The target is a bacterial VOC domain-containing protein.

Target sequence: MQIGTTSLLVDNQEKALQFYTELLGFNKKTDLMIGSDYRWLTVTASTAAGEVELLLQPMMFPEAKAYQETLYRVGSPFIAFRTANIQDDYERLKAAGVIFRMEPTKMEQGMVSSFFEDGCGNIIHLYQL

Starting nanobody, numbered sequentially along the chain: QVQLVETGGGLVQPGGSLRLSCTASGYKFEWFGHNWVRQAPGKGLEWLSGIAPVSGYTYYVDSVKGRFTISRDNAKNTLYLQMNSLQPDDTAVYFCARAFFLGLIVILDYWGQGTQVTVSS

This is the structural model for those sequences.
């Protein structure tokens, strides 16, 4: 078995799709209606086969909204993305208008980390090993 | 180089007050959270309080709520702990630490050397 899908809570699926595809450069992978009113919407970081799909998941109940808001309030990222070149990604994303809460910073053990906002209620941890 | 230095410890009588300071250098203070942790004689580390980066949202362990107040001055790169109604079991070395989240885990990656607080009549 493989990890095929992971979820990210978003306040608006279409806004999230625009951010993740147009600003981050991810690709829309799956966009299906399930039943009458649930949109199954995923993106991938590349078009390679077997890529993990990121589900852009709407918040259907108040506990989900409270969870996202708590993480945001304390400065905790919802999810982390790994990059081979954090400085290049930072410069590109900042020039594209992405809001960074922490610029690339060398952490203990040599990991370089940055935090940015997705405009959908989340902080994203971007890191380079 | 990241450095954190605690000051303001000392001897105080039961019921008294102290204000601890932690001055930070070598990083952008407001980008990180900051926490207070203590170690009583012969005991393990006890997390007490934290303040979130950016928002400044504060958290406390139940045993110090209402008695201790964490605050910061971003312009001075300084974290504070106001301690009121001190009792003998508050006697400990008090540490400040820089904090960030890695996923759902808070990491205390740089620590000061600590300052001694002694509550005794």
């Amino acid at each position: 078995m493989q990890i095929g899908t992971t979820s990210l809570l978003v306040d608006n699926q279409e806004k999230a799709l625009q951010f993740y595809t147009e600003l981050l450069g991810f690709n829309k992978k799956t966009d299906l209606m399930i039943g009458s009113d649930y949109r199954w919407l995923t993106v991938t970081a590349s078009t390679a086969a077997g890529e993990v799909e990121l589900l852009l998941q709407p918040m259907m109940f108040p506990e989900a909204k409270a969870y996202q808001e708590t993480l945001y309030r304390v400065g905790s990222p919802f999810i982390a993305f790994r990059t081979a070149n954090i400085q290049d990604d930072y410069e590109r994303l900042k020039a594209a208008g992405v809001i960074f809460r922490m610029e690339p910073t060398k952490m203990e053990q040599g990991m370089v980390s940055s935090f940015f906002e997705d405009g959908c209620g989340n902080i994203i941890h971007l890191y380079q090993l | 180089q990241v450095q954190l230095v605690e000051t303001g410890g000392g001897l105080v009588q039961p019921g008294g007050s102290l204000r601890l300071s932690c001055t930070a250098s070598g990083y952008k203070f407001e980008w990180f959270g900051h926490n207070w942790v203590r170690q009583a004689p012969g005991k393990g580390l006890e997390w007490l309080s934290g303040i979130a980066p950016v928002s400044g949202y504060t958290y406390y362990v139940d045993s110090v709520k209402g008695r201790f107040t964490i605050s910061r001055d971003n312009a001075k790169n300084t974290l504070y702990l106001q301690m009121n109604s001190l009792q003998p079991d508050d006697t400990a070395v008090y540490f400040c630490a820089r904090a960030f989240f890695l996923g759902l885990i808070v990491i205390l990656d740089y620590w000061g050397q600590g300052t001694q607080v002694t509550v005794s009549s």

All structures and binding changes described here are computed predictions, not measurements.

## Variant 1: Y57R/F100L

With Y57R/F100L, predicted binding is reduced. In the starting binder, CDR2 Tyr57 lies against the target's helical Arg73 and Val74, and CDR3 Phe100 rests on target Met107. The variant cannot be placed reliably. A new positive charge near Arg73 and the loss of a ring against methionine are both plausible costs. The starting design remains the incumbent.

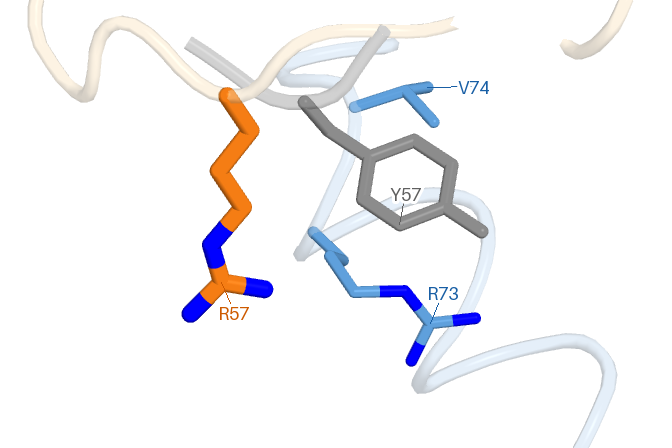
Y57R beside target Arg73 and Val74, with the old side chain gray, the new one orange and target residues blue. Throughout, dashed lines are the polar contacts of just the one model drawn; the text goes by what most predictions agree on, which may be fewer bonds.

## Variant 2: F101K/L104Q

F101K/L104Q greatly improves predicted binding and becomes the incumbent. Binder Leu104 packed against target Tyr67 and Leu71; glutamine keeps the Leu71 contact and hydrogen-bonds to Tyr67, suggesting that an amide suits this partly polar site. Binder Lys101 retains phenylalanine's contact with target Ser76 but loses Val74. Nearby, binder Phe100 gains target Met111, Ser113 and Phe115. This comparison alone cannot separate the substitutions.

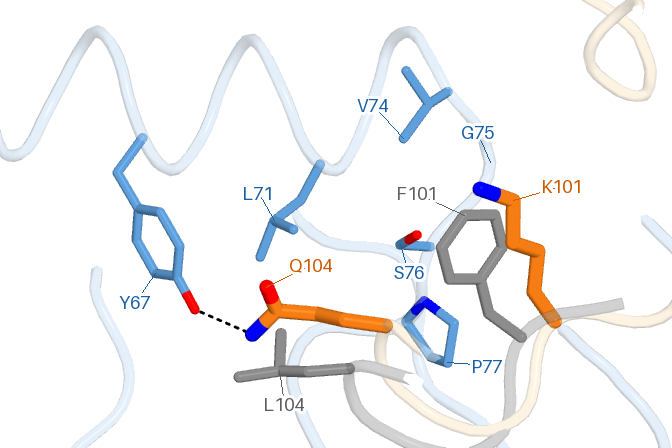
F101K and L104Q with target Tyr67, Leu71 and Val74 through Pro77.

## Variant 3: K101F

The reversion K101F improves predicted binding and is carried forward. Where lysine packed only against target Ser76, the ring covers Val74, Gly75, Ser76 and Pro77, probably a better match for this uncharged stretch of helix and loop. Binder Gln104 also gains a hydrogen bond to the backbone of target Phe78. The incumbent now differs from the start only by L104Q, which therefore accounts for the net gain.

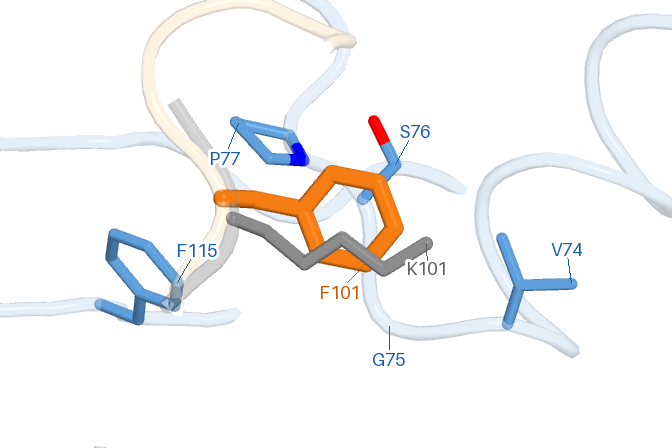
K101F with target Val74 through Pro77 and Phe115.

## Variant 4: W31M/F100L/Q104D

Predicted binding is sharply reduced by W31M/F100L/Q104D. In the incumbent, CDR1 Trp31 covers target Met102 and Glu103, while binder Phe100 and Gln104 hold the target's strands and helix, respectively. No dependable pose emerges for the variant. It gives up aromatic surface, and aspartate, being shorter and lacking a side-chain donor, may be unable to reproduce glutamine's hydrogen bonds.

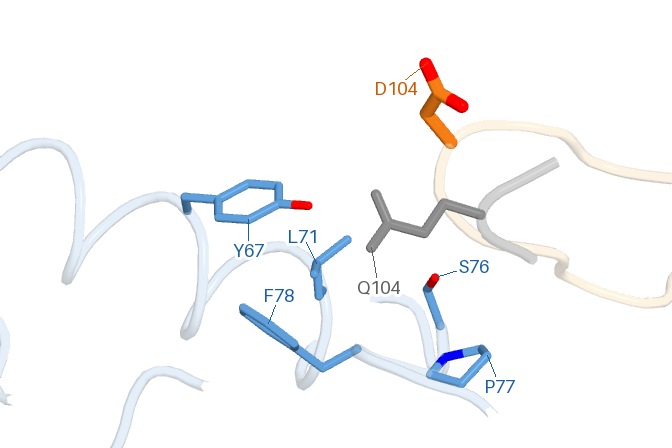
Q104D overlaid on the incumbent's pose, near target Tyr67, Leu71 and Phe78.

## Variant 5: F32M/R98N/Q104L

F32M/R98N/Q104L leaves predicted binding much reduced. The incumbent's CDR1 Phe32 sits against target Met102 and Met107, whereas its Arg98 only grazes Met107. The new contacts are uncertain. Leucine at binder position 104 cannot make the amide's hydrogen bonds, so undoing that earlier gain probably contributes, though the other substitutions may also hurt.

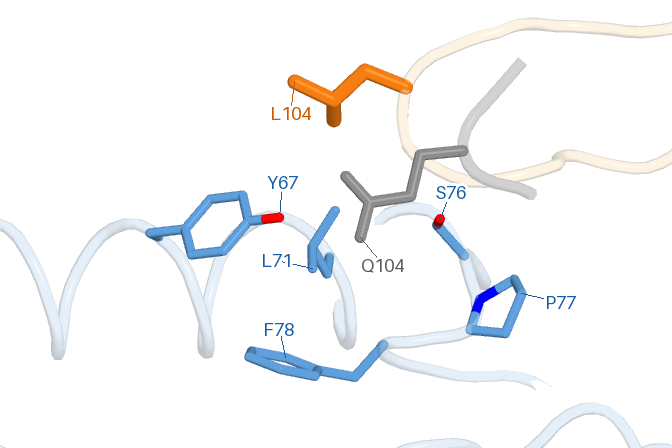
Q104L laid onto the incumbent's pose, with target Tyr67, Leu71 and Phe78.

## Variant 6: W31H/A52L/L102T

For W31H/A52L/L102T, predicted binding is greatly reduced. Before the change, binder Trp31 meets target Met102 and Glu103, binder Ala52 meets target Val74, and binder Leu102 brushes target Met111 and His125. The variant has no reliable placement. Histidine offers less surface than tryptophan, and leucine may crowd the helix where alanine fits.

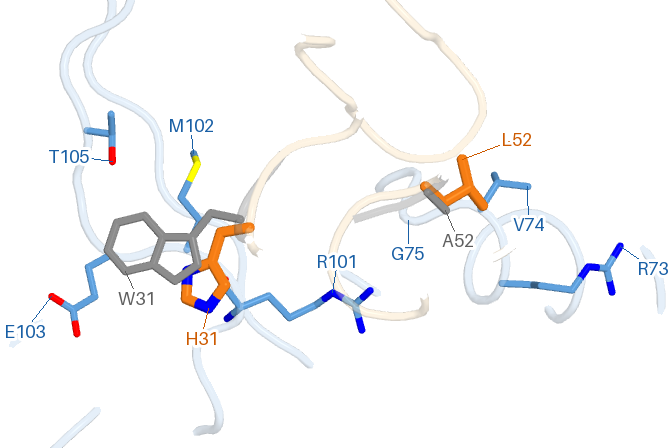
W31H and A52L on the incumbent's pose, with target Val74, Met102 and Glu103.

## Variant 7: F32I/Y57M

F32I/Y57M strongly reduces predicted binding. It removes the binder's Phe32 ring from target Met102 and Met107, and its Tyr57 ring from target Arg73 and Val74. Both replacements are hydrophobic, so flat shape may matter at one or both sites, although the modelled complex is too uncertain to show this.

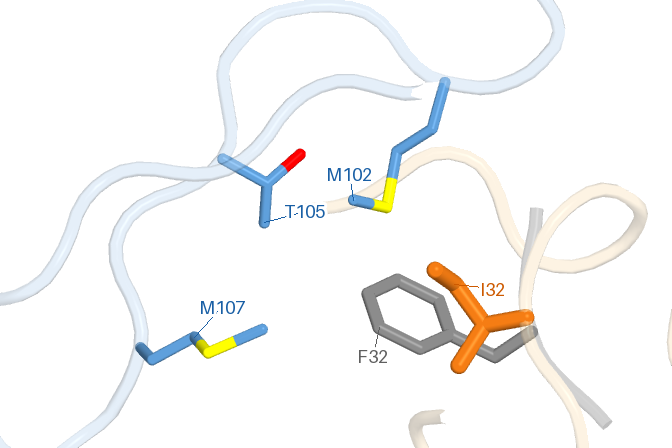
F32I with target Met102, Thr105 and Met107.

## Variant 8: D109I/Y110L

After D109I/Y110L, predicted binding is essentially unchanged, and the incumbent stays. Binder Asp109 skims target Met107, and isoleucine is similarly marginal beside target Glu108 and Gln109. Binder Tyr110 packs against and hydrogen-bonds to Glu108, while leucine makes no lasting contact. That hydrogen bond appears dispensable, perhaps because water can satisfy the glutamate equally well.

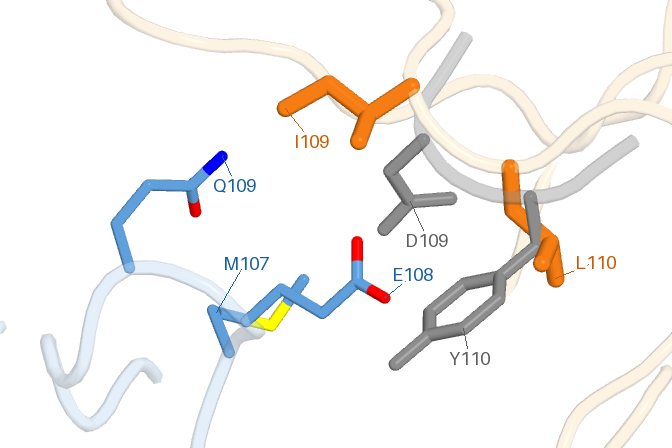
D109I and Y110L with target Met107, Glu108 and Gln109.

## Variant 9: F32M/S55F/D109I

A large reduction in predicted binding follows F32M/S55F/D109I. The incumbent's Ser55 hydrogen-bonds to the backbone of target Arg73, and phenylalanine replaces its small polar side chain with nonpolar bulk. Binder position 32 again loses its ring against the target methionines. No trustworthy pose is available, but since D109I was tolerated alongside Y110L, F32M and S55F are the likelier causes.

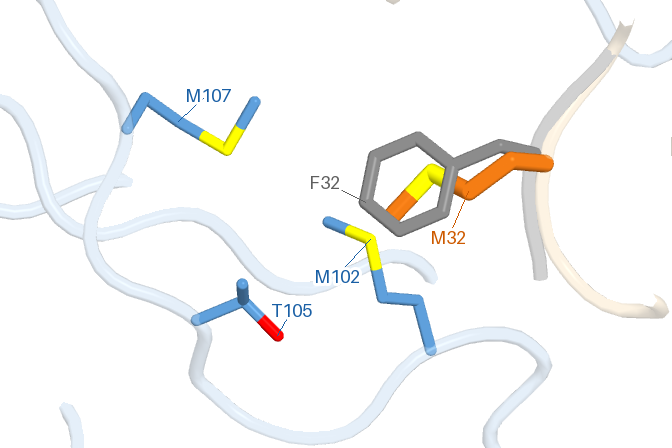
F32M superimposed on the incumbent's pose, near target Met102, Thr105 and Met107.

## Variant 10: F100L/F101Y/G103S

Predicted binding falls steeply with F100L/F101Y/G103S. In the incumbent, Phe100 covers the target's strands, Phe101 spans target Val74 through Pro77, and Gly103 lightly meets target Ser76 and Pro77. The variant's contacts are unresolved. Leucine may underfill the strand surface, tyrosine's hydroxyl may lack a partner, and serine may restrict a turn that glycine allows.

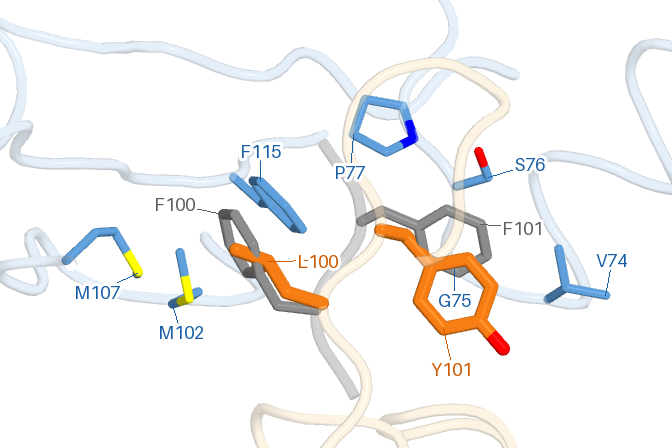
F101Y and F100L with target Val74 through Pro77, Met102, Met107 and Phe115.

## Variant 11: V54T/G103S/D109K

V54T/G103S/D109K greatly reduces predicted binding. The incumbent's Val54 leans on target Arg101, while its Gly103 and Asp109 make only glancing contacts. With no credible pose for the variant, these contacts do little to explain so large a loss. Threonine's polarity, the charge reversal or a changed CDR3 shape could each contribute.

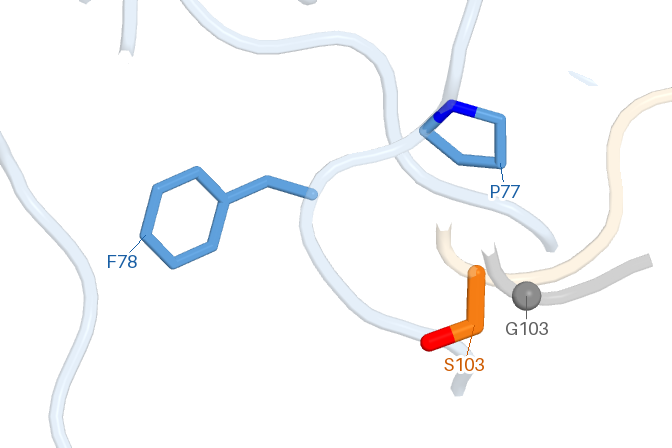
G103S beside target Pro77 and Phe78.

## Variant 12: A52I/P53F/F101L

With A52I/P53F/F101L, predicted binding is heavily reduced. Binder Ala52 and Pro53 originally fit against target Val74 and Gly75, respectively, a patch that binder Phe101 also covers. The new arrangement cannot be modelled with confidence. Enlarging both CDR2 residues may crowd the end of the helix, while leucine probably covers less of the loop than the ring does.

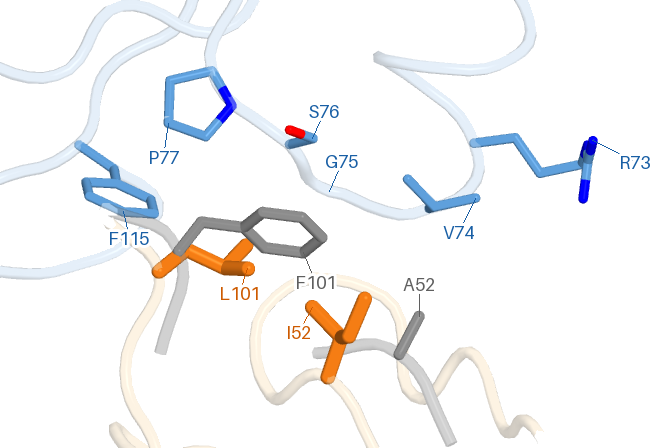
F101L and A52I with target Arg73 through Pro77 and Phe115.

## Variant 13: V54E/F100L/F101Q

V54E/F100L/F101Q reduces predicted binding by a wide margin. Binder Glu54 packs against target Arg101 as valine did, with no salt bridge evident. Binder Leu100 keeps target Phe115 and picks up Met102 but loses Met107, Met111 and Ser113. Binder Gln101 keeps target Val74 and Ser76 but loses Gly75 and Pro77.

Elsewhere in the binder, Leu102 gains target Pro77 and the Gly103 backbone hydrogen-bonds to target Ser76, but Gln104 loses its hydrogen bonds and its contact with target Leu71. This suggests that the CDR3 rings help position the glutamine.

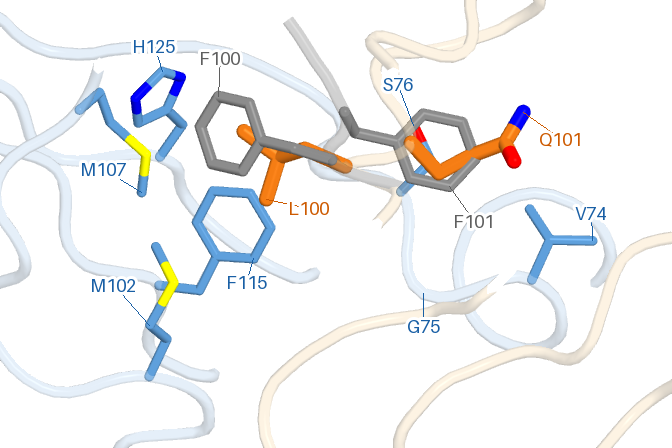
F101Q and F100L with target Val74 through Ser76, Met102, Met107 and Phe115.

## Variant 14: V54I/A99Q/V106P

Predicted binding is improved by V54I/A99Q/V106P, which becomes the incumbent. Binder Ile54 keeps valine's contact with target Arg101, and binder positions 99 and 106 make no persistent target contact before or after. Binder Leu102 now settles against target Met111, while binder Tyr57 loses target Val74. The contacts do not clearly explain the gain. Isoleucine may cover more of arginine's aliphatic stem, or proline may stiffen CDR3, but no substitution is isolated.

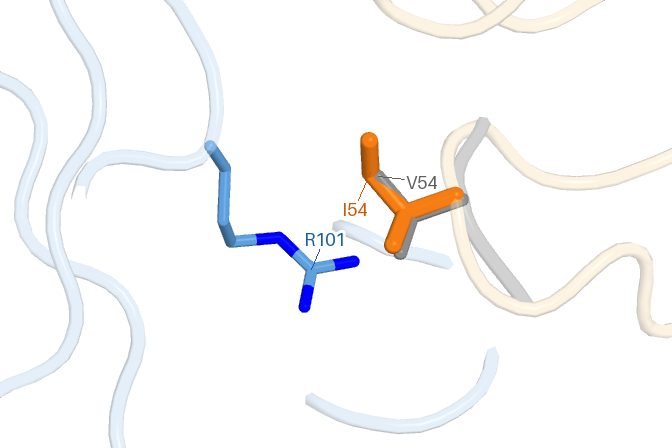
V54I beside target Arg101.

## Variant 15: F32Y/F100H/L102D

F32Y/F100H/L102D sharply reduces predicted binding, so the incumbent is kept. Its Phe32 rests on target Met102, its Phe100 on target Met107, Met111, Ser113 and Phe115, and its Leu102 on Met111. Although the variant's placement is uncertain, each substitution brings polarity or charge to a largely hydrophobic surface, where shedding water would probably be costly.

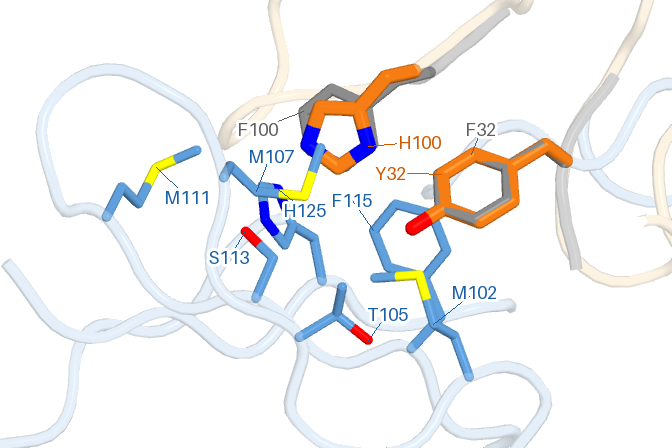
F100H and F32Y laid onto the incumbent's pose, with target Met102, Met107, Met111, Ser113 and Phe115.

## Final design and target preferences

The best design is variant 14, which carries V54I/A99Q/L104Q/V106P relative to the start. Its interface is confidently modelled, and its predicted binding is greatly improved.

Final sequence: QVQLVETGGGLVQPGGSLRLSCTASGYKFEWFGHNWVRQAPGKGLEWLSGIAPISGYTYYVDSVKGRFTISRDNAKNTLYLQMNSLQPDDTAVYFCARQFFLGQIPILDYWGQGTQVTVSS

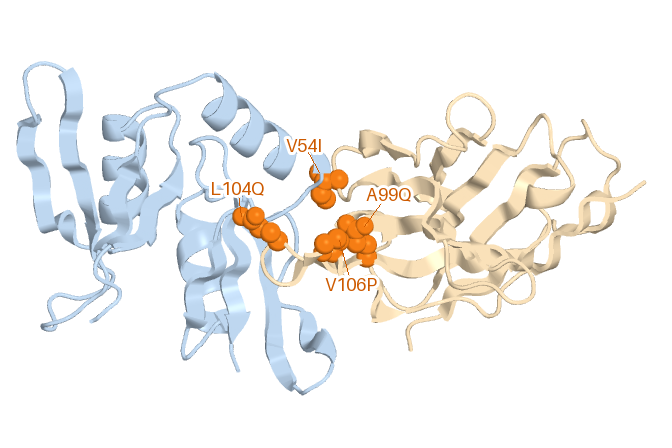
The whole final complex, with the target pale blue, the binder pale orange and side chains that differ from the start as orange spheres.

The predictions favor a CDR3 that combines aromatic packing with a well-placed amide. The clearest evidence is for binder Gln104 over leucine, hydrogen-bonding to target Tyr67 and the Phe78 backbone while touching Leu71, and for binder Phe101 over lysine, covering target Val74 through Pro77.

Other preferences rest on combined substitutions and are less certain. The target's methionine-rich surface appears to favor the binder's large rings at Trp31, Phe32 and Phe100, with nonpolar Leu102 alongside. In CDR2, the favored pattern is compact Ala52 and Pro53 against target Val74 and Gly75, an aliphatic residue at 54 against target Arg101, and Ser55 and Tyr57 engaging the backbone and surface of target Arg73. Binder Gly103 seems worth keeping, while positions 109 and 110 tolerate at least the isoleucine and leucine pair.

The predictions argue against trading the central rings for smaller or more polar side chains, adding bulk at binder positions 52, 53 or 55, placing charge against the target's methionines, and giving up the amide at binder position 104.